# Designing a minibinder for GreA

The target is transcription elongation factor GreA from Lacticaseibacillus.

Target sequence: MVEYHKITEDGMKTLKAEKVLLEAERPHKIKALAAARALGDLSENAEYSTAKYELHHLEGRLRYLDKVIRYGQVVSEDPKPIADLGKTVTVRFDDDEDVTTFRLVGPHEASMKPGNLALNSPLGRALNGRKVGETVTVQAPSGAYQVTVVKLA

Starting binder sequence: GTEELEYELDILRLALKRIESMFENGEYKRKILAEDLIASIENMAEETKDEIEELLKEGKIPEEYMERVDEVLRMIDELREKVKNSPGDD

All structures here are computed, so every effect on binding is a prediction rather than a measurement.

## 1. Y7→H

Problem: What does Y7→H, in the binder's first helix, do to the starting design?

Solution: Predicted affinity is about the same, so the starting design remains the current lead. Tyrosine rests against target G60, whereas histidine touches and hydrogen-bonds to target R63. Binder S40 also gains a hydrogen bond to target N120. The old and new contacts appear to be of similar value.

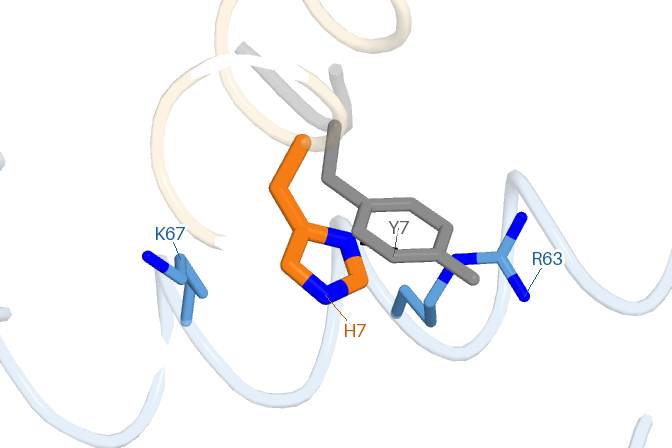
Y7→H near target R63 and K67, with the old binder overlaid on the new pose, the old side chain gray, the new one orange and target residues blue. Each close-up shows one of several predicted models, with close polar atoms joined by dashes; some don't hold up in repeat predictions, and the text doesn't count them.

## 2. D89→K

Problem: D89→K reverses a charge in the binder's C-terminal loop. What follows?

Solution: Predicted binding is stronger, and this variant becomes the current lead. Aspartate has no lasting target contact, while lysine forms salt bridges with target D96 and D98. A positive charge beside this acidic loop probably explains the gain, even though packing against target P114 and L117 is lost elsewhere.

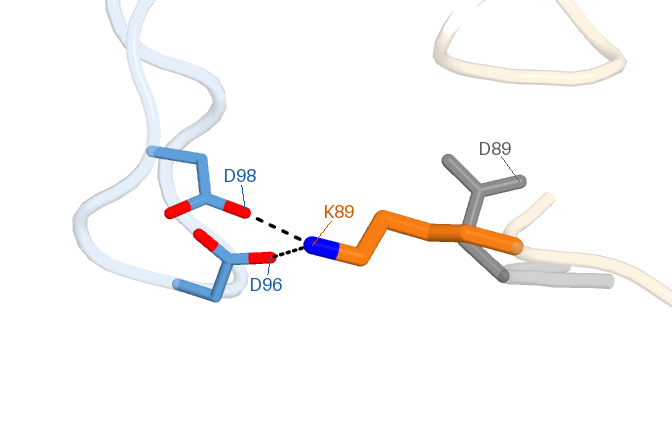
D89→K with target D96 and D98.

## 3. E8→K

Problem: How does the charge reversal E8→K fare in the binder's first helix?

Solution: It leaves predicted affinity essentially unchanged and is not kept. The salt bridge to target K67 gives way to packing against target Y64. Binder E4 also meets Y64, and binder L33 meets target F93, so added packing may offset the lost charge pair.

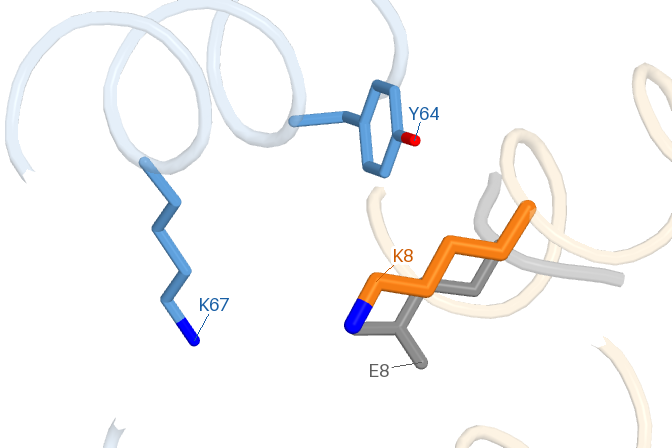
E8→K with target Y64 and K67.

## 4. Y7→D

Problem: What happens when Y7→D puts a short acidic side chain in the binder's first helix?

Solution: Predicted binding is comparable, and Y7 stays. In the current lead, tyrosine lies against target G60, R61 and Y64 and hydrogen-bonds to R61. Aspartate instead forms a salt bridge with target R63, which may compensate for the missing ring. Elsewhere, binder Y28 regains target P114, while binder E4 loses its bridge to target K67.

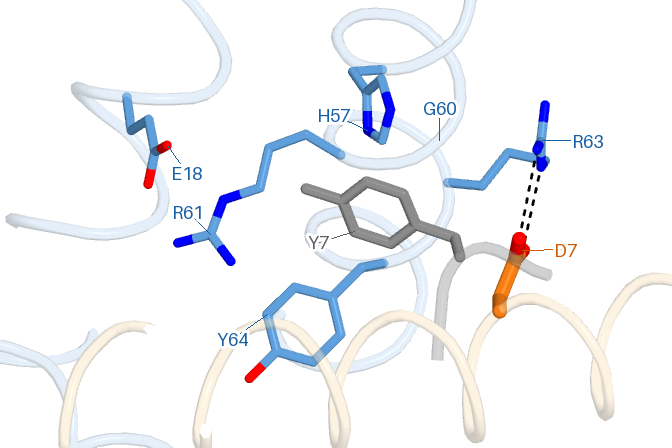
Y7→D with target G60, R61, R63 and Y64.

## 5. D36→N

Problem: D36→N removes a charge from the binder's second helix. Does it matter?

Solution: Predicted affinity holds steady, and the change is not adopted. Like aspartate, asparagine hydrogen-bonds to target S121 and the backbone of target L123, and sits against L123. This suggests that shape and hydrogen bonding matter more here than charge.

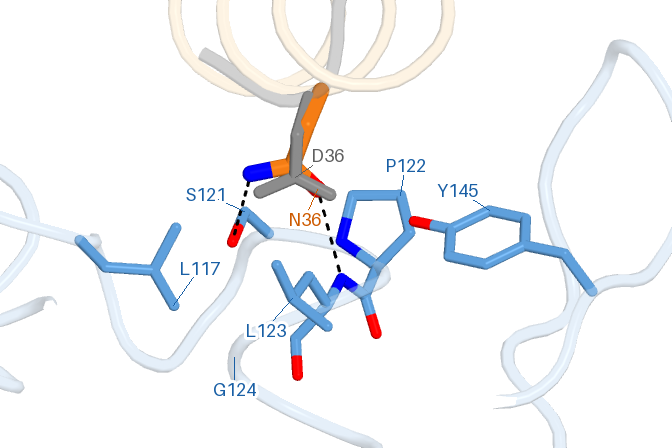
D36→N with target S121, P122 and L123.

## 6. R30→M and D36→M

Problem: What is the effect of combining R30→M, in the loop before the binder's second helix, with D36→M?

Solution: Predicted binding is far weaker, and both changes are discarded. The variant cannot be placed reliably on the target, so its contacts are unknown. Methionine cannot reproduce R30's salt bridges to target D95 and D96, and is a poor substitute for D36's hydrogen bonding to target S121 and L123. Either loss could contribute.

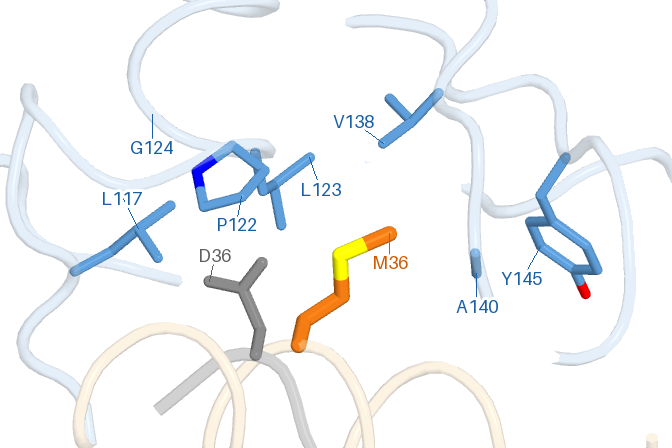
D36→M with target L117, P122, L123 and Y145.

## 7. E6→D

Problem: E6→D shortens an acidic side chain in the binder's first helix. How does the variant compare?

Solution: Its predicted affinity is higher, so E6→D joins D89→K in the current lead. Glutamate has no consistent partner, but aspartate hydrogen-bonds to target H56, perhaps because the shorter chain positions its carboxylate better. Other new contacts may help: binder E4 touches target R63, binder E51 pairs with target K67, and binder E54 hydrogen-bonds to the backbone of target M1.

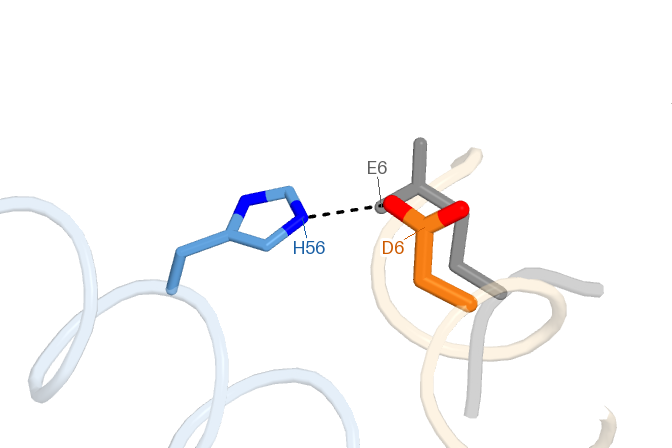
E6→D with target H56.

## 8. L33→W and K89→H

Problem: What results from L33→W in the binder's second helix together with K89→H in its tail?

Solution: There is no clear difference in predicted binding, and neither change is kept. Leucine contacts target F102, while the larger tryptophan also reaches target L123 and Y145. Histidine, usually uncharged, loses lysine's salt bridge to target D96. A gain and a loss may cancel, but neither change is tested alone.

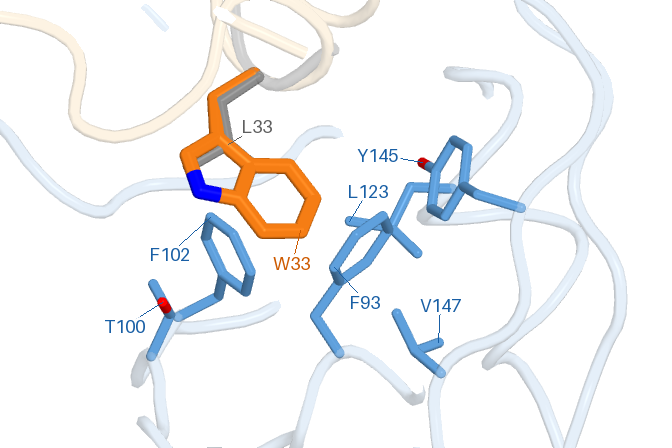
L33→W with target F102, L123 and Y145.

## 9. R30→V

Problem: How does the binder respond to R30→V in the loop before its second helix?

Solution: Predicted affinity is lower, so R30 stays. Valine preserves arginine's contact with target F93 but cannot form its salt bridges to target D95 and D96. Nonpolar contact alone seems insufficient beside this acidic loop.

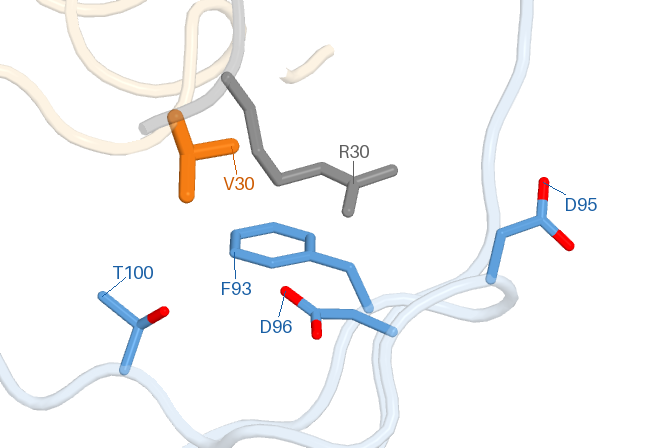
R30→V with target F93, D95 and D96.

## 10. E3→D and L37→S

Problem: E3→D alters the binder's first helix and L37→S its second. What is their joint effect?

Solution: The pair gives weaker predicted binding and is dropped. Binder E3 lies against target H56, E59 and G60, whereas aspartate forms a salt bridge with target R63. L37 only grazes target A110, and serine makes no persistent contact. These contacts do not explain the decline. Serine might destabilize the helix, but its effect is not isolated.

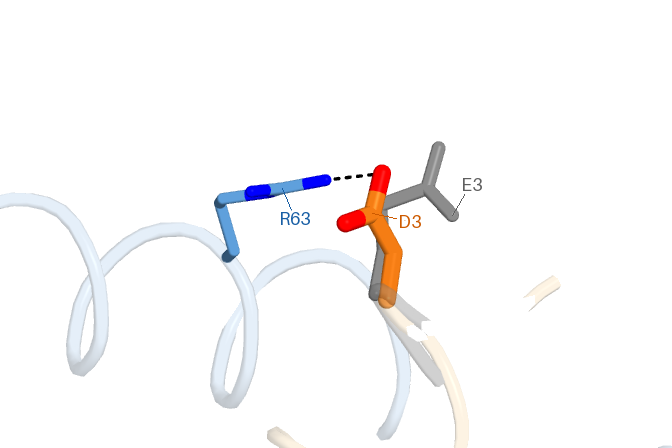
E3→D with target R63, the old binder overlaid on the new pose.

## 11. A39→P

Problem: What does A39→P do within the binder's second helix?

Solution: Predicted affinity is much lower, and alanine is retained. Alanine sits against target P122, whereas proline meets target P141 in a shifted pose. Binder R30 loses target F93, D95 and D96, although binder K29 picks up F93 and D96. Proline lacks the backbone amide hydrogen used in helical bonding, so distortion of the helix is a likely cause.

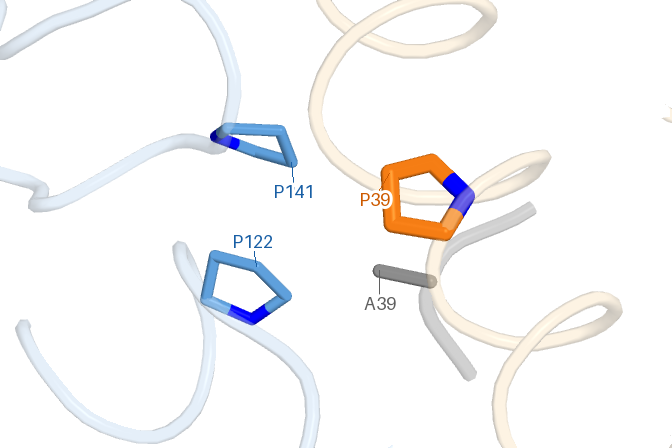
A39→P with target P122 and P141.

## 12. E3→A and D90→N

Problem: E3→A in the first helix and D90→N at the C-terminus each remove a binder charge. What is the outcome?

Solution: Predicted binding is stronger, and both changes enter the current lead. Alanine keeps the contact with target H56 while giving up target G60 and the close approach to negatively charged target E59. Position 90 has no stable target contact before or after. Relief of repulsion near E59 is plausible, though neither change can be credited alone.

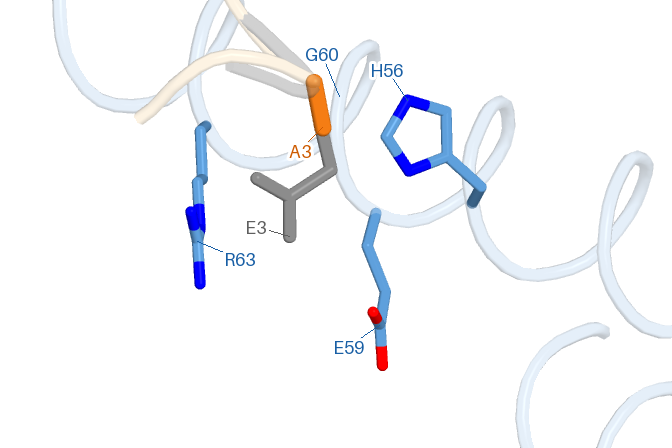
E3→A with target H56, E59, G60 and R63.

## 13. R18→K

Problem: Does R18→K, in the binder's first helix, make a difference?

Solution: Predicted affinity stays level, and the current lead stands. Both side chains are positive and merely brush target S111, so this position probably contributes little to the interface.

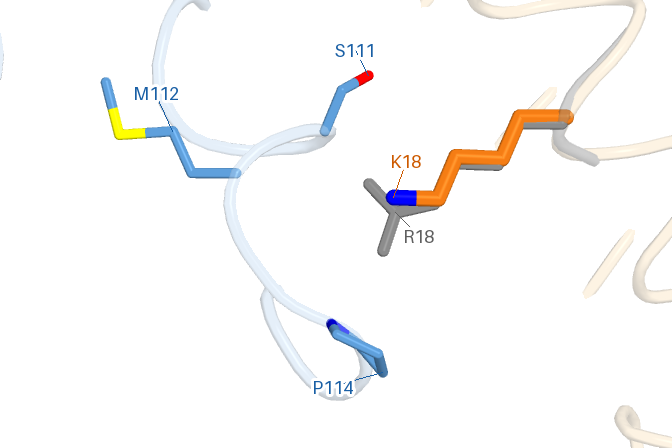
R18→K with target S111, M112 and P114.

## 14. D36→I

Problem: D36→I places a branched nonpolar side chain in the binder's second helix. How does it fare?

Solution: Binding is predicted to be far weaker, so D36 remains. Isoleucine touches target F93, F102 and L123 but loses the hydrogen bonds to target S121 and the L123 backbone. Binder E35 also loses its bond to target S142. Since asparagine is tolerated here, the likely requirement is hydrogen bonding, which extra packing does not replace.

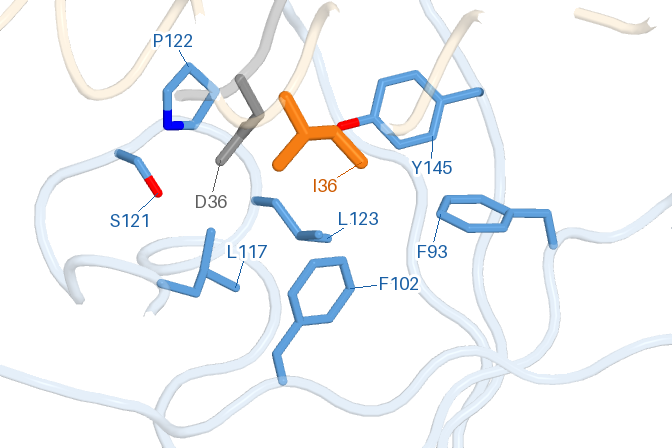
D36→I with target F93, F102, S121 and L123.

## 15. I32→V

Problem: What happens when I32→V trims a side chain in the binder's second helix?

Solution: Predicted binding is much the same, and the change is not carried forward. Isoleucine contacts target F93 and Y145, while valine contacts target A140 and Y145. Binder L33 now reaches F93, possibly making up for the smaller residue.

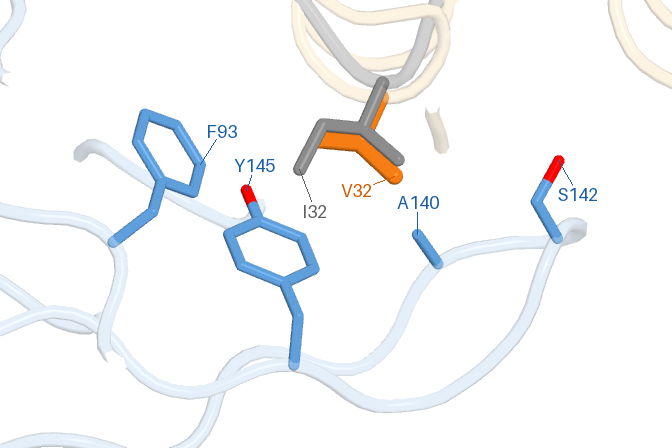
I32→V with target F93, A140, S142 and Y145.

## The best design and what the target wants

The best design carries E3→A, E6→D, D89→K and D90→N. Its predicted affinity is far higher than the starting design's, and its interface is modeled with confidence.

Final binder sequence: GTAELDYELDILRLALKRIESMFENGEYKRKILAEDLIASIENMAEETKDEIEELLKEGKIPEEYMERVDEVLRMIDELREKVKNSPGKN

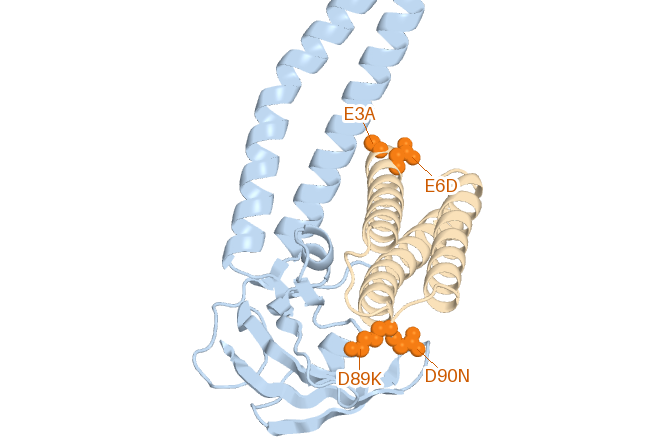
The whole final complex, with the target pale blue, the binder pale orange and side chains that differ from the start as orange spheres.

The predictions favor a small hydrogen-bonding residue, aspartate or asparagine, at binder position 36, facing target S121 and the L123 backbone. They also favor positive side chains at the target's acidic loop, with binder R30 pairing with D95 and D96, and binder K89 with D96. Nonpolar residues at binder positions 32 and 33 cover target F93, F102 and Y145, with some apparent freedom in size.

In the binder's first helix, the models prefer aspartate at position 6 beside target H56, and alanine at 3 when combined with asparagine at 90. Positions 7, 8 and 18 tolerate the alternatives tried.

The predictions argue against a hydrophobic residue at binder position 36, loss of the positive charge at 30, proline at 39, and the combination of E3→D with L37→S.